# Fitting a minibinder to an anti-sigma factor antagonist

A lone phenylalanine sits on a loop in this binding site, which combines acidic loop residues with leucine-rich helices. The target is an anti-sigma factor antagonist from Streptomyces, and the binder is a 94-residue minibinder that meets it mainly through four strands. Every structure and outcome here is computed by prediction, and none is measured.

Target sequence: MQPALGVDVTTYDHTVVVSVSGELDTDTSPLVARATGTLDLRPGGPALVLDLAGVTFIDAGALNMLLALRHNARAHGTTLRLRAVPAQAQQLLDLTGTRHLFTYCPGPAPGPGTRV

Starting binder: PLRLIKKVELGQLLLFLYKLKRTGEWHGSLFLIYEDDEGDVKLDSANKRYTTKKEAKKGFKEFLREVVKNLDIPEDQKETIKEWIKEIEKFEGN

In silico complex, binder last:
């Protein structure tokens, strides 16, 4: 049985990248929370990047998880950055007025997610 | 999907009611996003799941009525939630 969501963790010198693929929703978002919960986040530690290039759907429950993850990273003295946010996720962030709350990784560019 | 957003004195109140394609279940979510005295963004949330649209409309309205009656929350939040109960009654989308 394939997992409902793919989650891969890659560690670089000053960055931990968590790559997510599939549908990110109320039921699957705990997989991301669990993967990030095993990381040793602390002041002066690596920045956390959540790569959403493979995400095909995001709902309100997943948005809740993203906000909680942002809060938790800040509480541990680190930063959460979003990378490659797909168009549907950008639309949810825009609709909810939460887009400005997140920090975005500047490259690779998220531009394809905003095309008509 | 039903998506409702309103600025309130304490932040921004959000409601979503939608069917999740992956599971076929209906979800209802109520969020309050606000800034605390230290400038940190905080979130209070409630999420409910239902098997059918009919159950979701009934169940989430009952939950929201309990929130209005039982929780000590700002009056403009209560009034907003009361308005949104009426919006759920009219909701016919996916």
């Amino acid at each position: 049985m394939q997992p409902a969501l793919g989650v891969d963790v890659t560690t670089y010198d000053h960055t931990v990248v968590v790559s997510v693929s599939g549908e990110l929703d109320t039921d699957t978002s705990p997989l991301v929370a669990r993967a990030t919960g095993t990381l040793d986040l602390r002041p002066g530690g690596p920045a956390l990047v959540l790569d959403l290039a493979g995400v095909t759907f995001i709902d309100a429950g997943a948005l809740n998880m993203l906000l909680a993850l942002r809060h938790n990273a800040r509480a541990h003295g680190t930063t959460l950055r979003l990378r490659a946010v797909p168009a549907q996720a950008q639309q949810l962030l825009d609709l909810t007025g939460t887009r400005h709350l997140f920090t975005y990784c500047p490259g690779p560019a998220p531009g394809p997610g905003t095309r008509v | 999907p039903l998506r409702l957003i309103k600025k309130v004195e304490l932040g921004q109140l959000l409601l979503f009611l939608y069917k999740l394609k992956r599971t076929g279940e209906w979800h209802g979510s109520l969020f309050l996003i606000y800034e605390d005295d230290e400038g940190d963004v905080k979130l209070d949330s409630a999420n409910k799941r239902y098997t059918t649209k009919k159950e979701a409309k009934k169940g989430f309205k009952e939950f929201l009525r309990e929130v209005v009656k039982n929780l000590d929350i700002p009056e403009d939040q209560k009034e907003t939630i009361k308005e949104w109960i009426k919006e759920i009654e009219k909701f016919e989308g996916n």

Each variant is made from the running best and compared with it.

## D40F

Binder Asp40, on strand 4, forms a salt bridge with target Arg74. True or false: D40F would outperform the running best in binding? False, it is predicted to underperform. No reliable pose emerges, perhaps because phenylalanine cannot pair with arginine's charge.

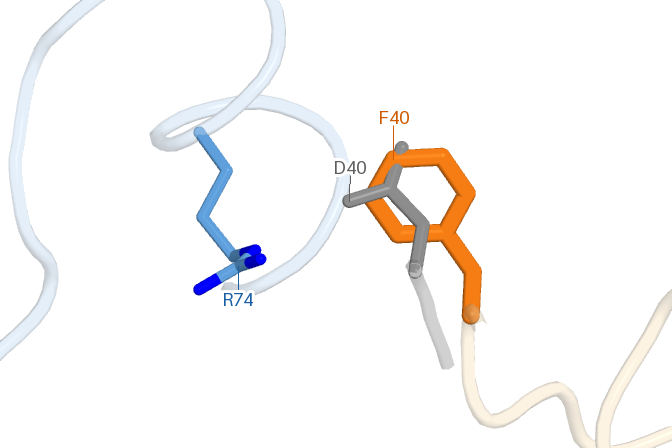
D40F beside target Arg74, with the old side chain gray, the new one orange and target residues blue. In every panel, a dashed line is a polar contact in that particular model; the discussion ignores those that don't recur across predictions.

## I5E and R22K

Binder Ile5, on strand 1, rests against target Leu95, while loop residue Arg22 touches target Glu23 and Thr28 and pairs with Asp25 and Asp27. Is binding impaired by I5E with R22K? Yes, in the prediction. The pose is uncertain, and either a charge beside leucine or the loss of arginine's broad charged tip could be responsible.

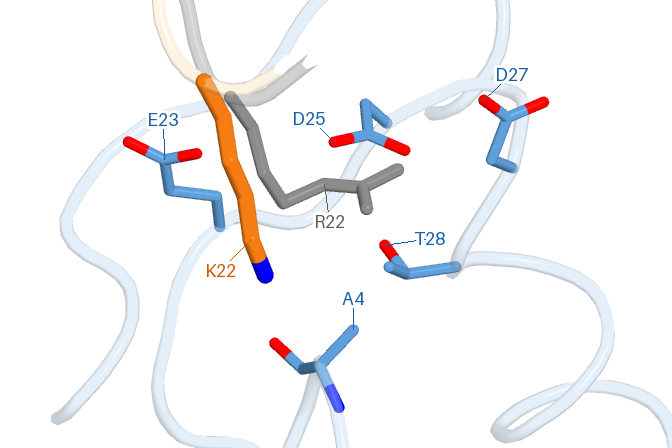
R22K laid onto the earlier pose, with target Glu23, Asp25 and Asp27.

## V41L and R49Y

On strand 4, binder Val41 touches target Leu101, and binder Arg49 pairs with target Asp27. Do V41L and R49Y weaken or strengthen the association? Neither, as modelled. The leucine keeps the Leu101 contact, and the tyrosine hydrogen-bonds to Asp27, possibly compensating for the salt bridge.

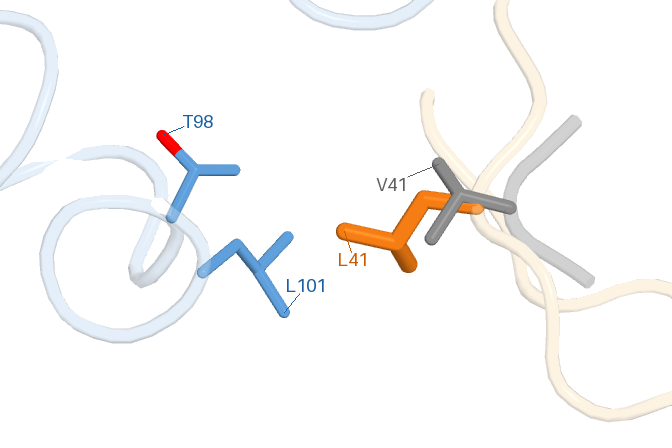
V41L with target Thr98 and Leu101, the old binder laid onto the new pose.

## I33M

Binder Ile33, on strand 3, has no consistent target contact. Would I33M outperform the running best? No, the two are predicted to tie. Methionine only grazes target Leu101, apparently too lightly to matter.

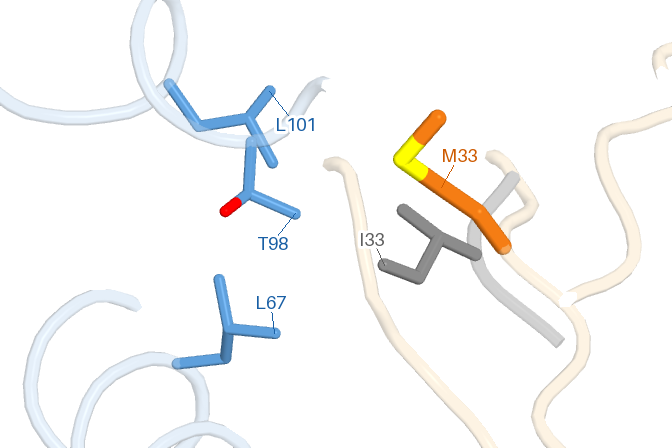
I33M with target Leu67, Thr98 and Leu101.

## Q12V

Binder Gln12, on strand 2, brushes target Thr96 and Gly97. Is binding impaired by Q12V? Not at all; predicted binding is enhanced, and the mutation is kept. Valine finds no steady partner, but binder Ile33 now meets target Thr98. Valine's preference for strands may help settle this region.

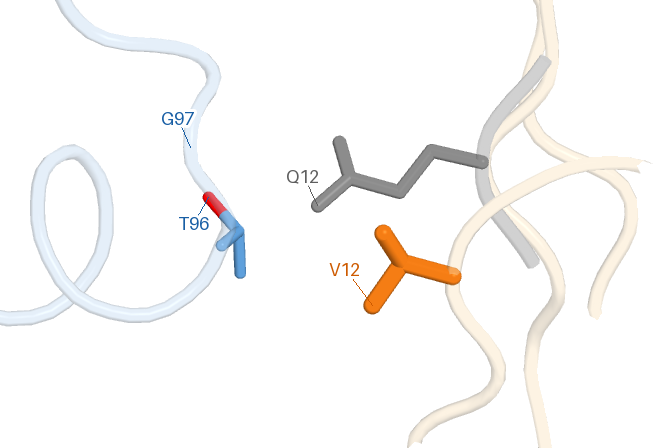
Q12V with target Thr96 and Gly97.

## D40G

In the new running best, binder Asp40 only skims target His71 and Arg74. Does D40G weaken or strengthen the association? It weakens the computed association. Glycine makes no lasting contact, binder Phe31 loses target Thr96, and binder Leu43 loses target Leu63. Both replacements of Asp40 remove an acid near target Arg74, suggesting that the charge helps.

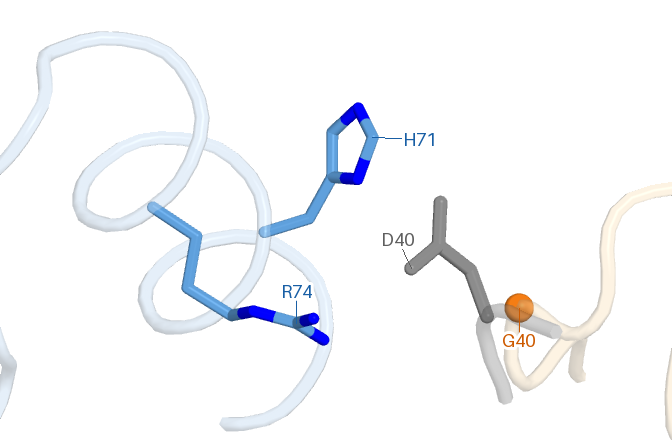
D40G with target His71 and Arg74.

## T23N

Binder Thr23 lies in a loop, without a regular partner on the target. True or false: T23N would bind better than the running best? True, by prediction, and it is carried forward. Asparagine has no regular partner either, so the contacts do not explain the gain.

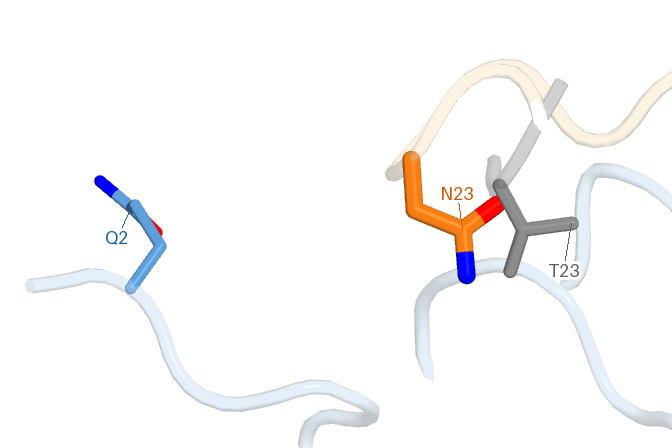
T23N with target Gln2.

## R49K

Binder Arg49 still forms its salt bridge with target Asp27. Does R49K impair binding? No, modelled binding improves, and lysine stays. The same bridge persists. Lysine may fit it more comfortably, though the contacts show no difference.

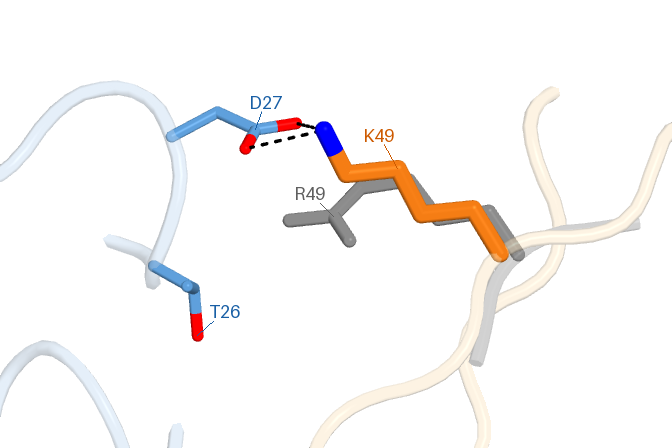
R49K with target Thr26 and Asp27.

## Y18M

Binder Tyr18, on strand 2, lies against target Phe57 and Asp59 and hydrogen-bonds to the latter. Does Y18M weaken or strengthen the association? It is predicted to weaken it greatly, leaving no dependable pose. Methionine lacks both the ring and the hydroxyl, which probably let tyrosine serve an aromatic and an acidic neighbor at once.

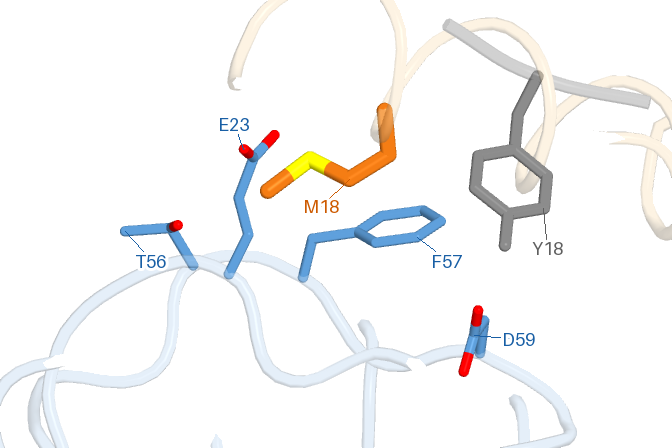
Y18M laid onto the earlier pose, with target Phe57 and Asp59.

## L43K and K49A

Binder Leu43, on strand 4, nestles against target Leu63, Asn64 and Leu67, while binder Lys49 pairs with target Asp27. Would L43K with K49A outperform the running best? No, it is expected to fall far short. The binder cannot be placed with confidence. Putting charge against leucines and removing a salt bridge could both hurt, and this variant cannot separate them.

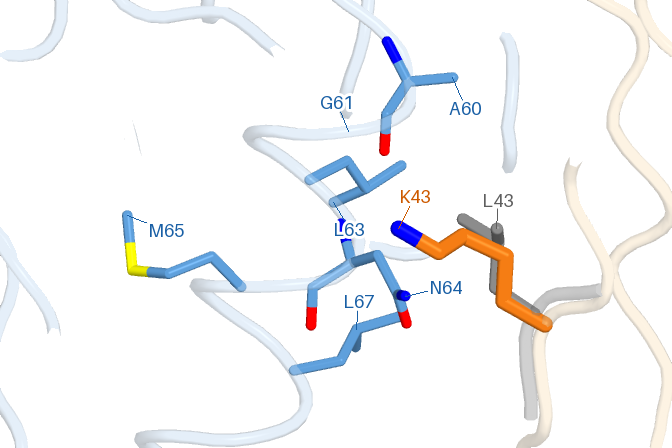
L43K laid onto the earlier pose, with target Leu63, Asn64 and Leu67.

## R22D

Binder Arg22 now touches target Ala4, forms salt bridges with Glu23 and Asp25, and makes a backbone hydrogen bond to Glu23. Is binding impaired by R22D? Yes, severely, according to the prediction. No convincing pose remains, probably because the acidic loop repels aspartate.

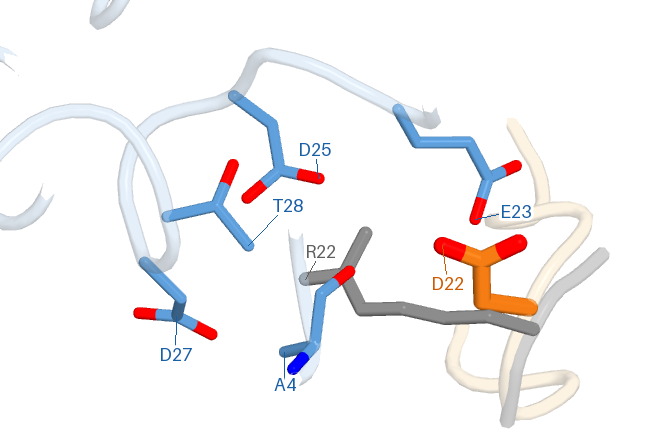
R22D laid onto the earlier pose, with target Ala4, Glu23 and Asp25.

## E25I

Binder Glu25, on strand 3, sits near the like charge of target Asp27. Does E25I weaken or strengthen the association? It does neither in the model. Isoleucine removes the charge but makes no stable contact.

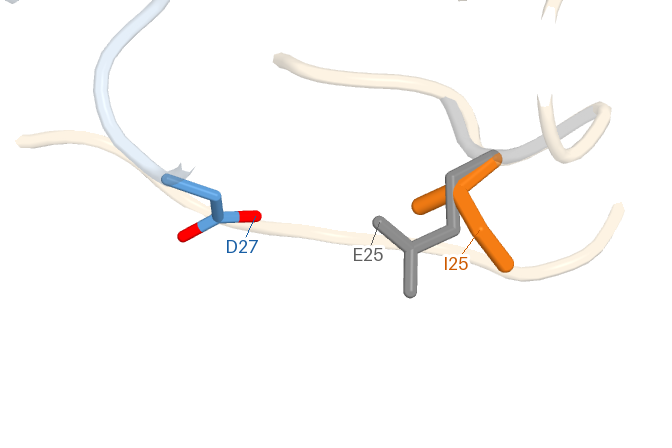
E25I with target Asp27.

## E25Q

Binder Glu25 therefore remains beside target Asp27. True or false: E25Q would outperform the running best? False, a tie is predicted. Glutamine just brushes that aspartate. With two neutral replacements making no real difference, the repulsion seems to cost little.

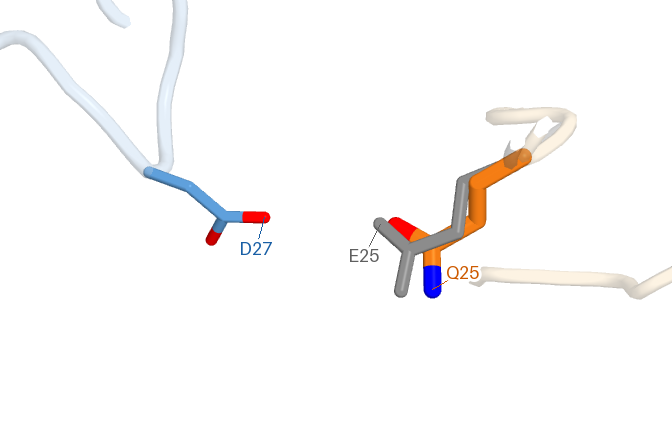
E25Q with target Asp27.

## L43Y

Binder Leu43 contacts the target helix at Leu63, Asn64 and Leu67. Is binding impaired by L43Y? Yes, computed binding suffers. Tyrosine keeps only Asn64, suggesting that its larger, polar-tipped ring fits poorly against the leucines.

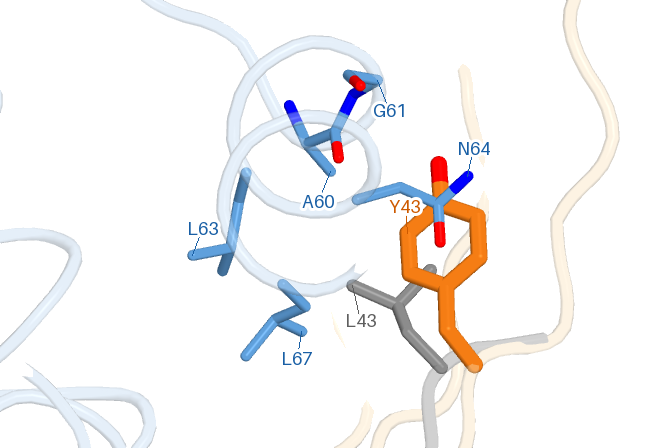
L43Y with target Leu63, Asn64 and Leu67.

## I5A and F16E

Binder Ile5 touches target Leu95, and binder Phe16, on strand 2, touches target Leu92. Do I5A and F16E weaken or strengthen the association? They strengthen it in the prediction, and both are kept.

Alanine retains the Leu95 contact. Glutamate lies against target Asp59 and Ala60 and hydrogen-bonds to the Ala60 backbone, which may outweigh the like charge of Asp59. Binder Arg3 also gains a hydrogen bond to the backbone of target Ile58 and a contact with Leu95. Neither mutation can be credited alone.

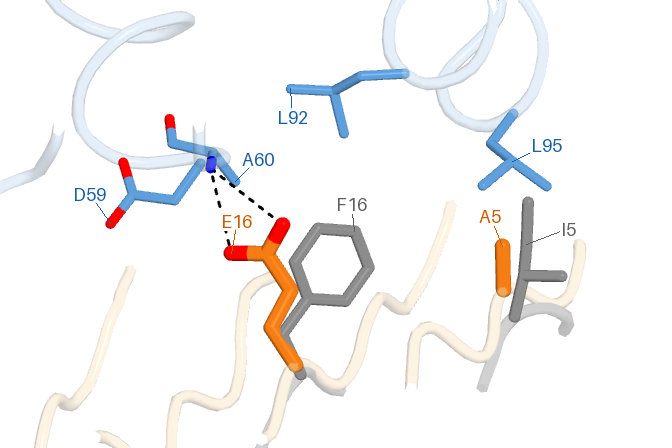
F16E and I5A with target Asp59, Ala60, Leu92 and Leu95.

## N47S

Binder Asn47, on strand 4, grazes target Thr26. Would N47S bind better than the running best? No, they are predicted to come out level. Serine gives up a contact that was probably marginal.

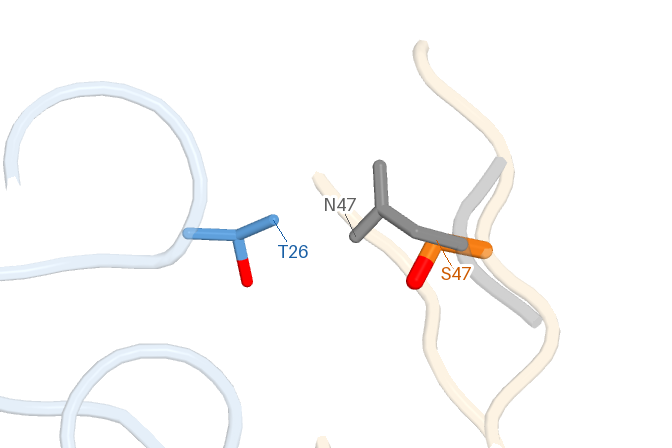
N47S with target Thr26.

## P1S

Binder Pro1, at the chain's tip, leans on target Phe57. Is binding impaired by P1S? No, predicted binding is preserved. Serine loses the contact, so this terminal packing appears dispensable.

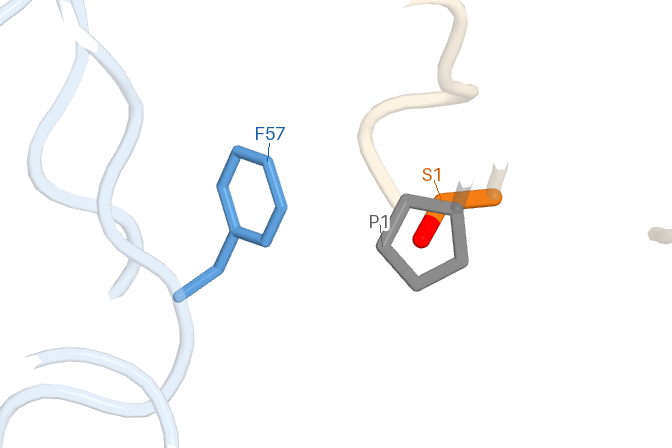
P1S with target Phe57.

## F31A

Binder Phe31, on strand 3, presses against target Ala60 and Gly61. Does F31A weaken or strengthen the association? It strengthens the modelled association and is retained. Alanine scarcely reaches Ala60, but binder Leu14 gains target Leu92, and binder Leu43 regains target Leu63, a contact lost with I5A and F16E. Removing the ring may let these neighbors sit closer.

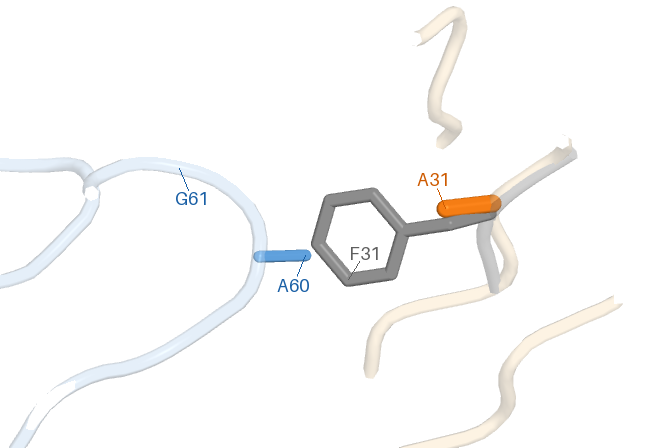
F31A with target Ala60 and Gly61.

## What the target wants from a binder

The best design overall carries I5A, Q12V, F16E, T23N, F31A and R49K. It is predicted to bind far better than the start, with a confidently modelled interface.

Final binder: PLRLAKKVELGVLLLELYKLKRNGEWHGSLALIYEDDEGDVKLDSANKKYTTKKEAKKGFKEFLREVVKNLDIPEDQKETIKEWIKEIEKFEGN

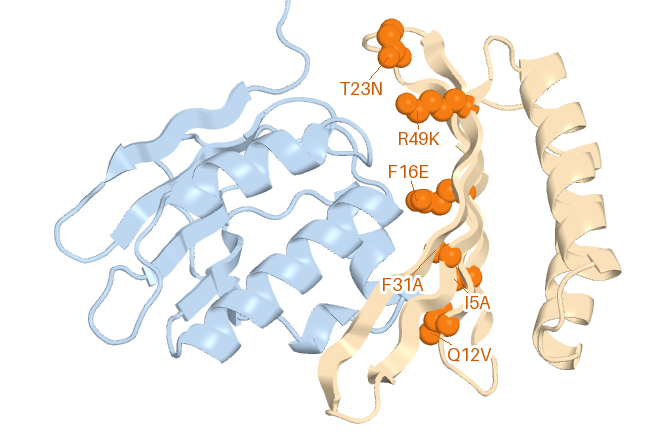
The whole final complex, with the target pale blue, the binder pale orange and side chains that differ from the start as orange spheres.

The predictions favor positive charge facing the target's acidic loop: arginine at binder position 22 for Glu23 and Asp25, and lysine at 49 for Asp27. They also favor tyrosine at 18 against target Phe57 and Asp59, leucine at 43 against the helix bearing target Leu63, and aspartate at 40 near target Arg74. Binder Leu14 and Val41 add nonpolar contacts with the target's leucines.

Alanine is preferred to phenylalanine at binder position 31, and glutamate at 16, bonded to the target backbone, does well together with alanine at 5. Positions 1, 25 and 47 tolerate the changes tried. The predictions argue against an acid at 22, methionine at 18, tyrosine at 43 and loss of the acid at 40. Charges at 5 and 43 are also suspect, although each appears only alongside another mutation.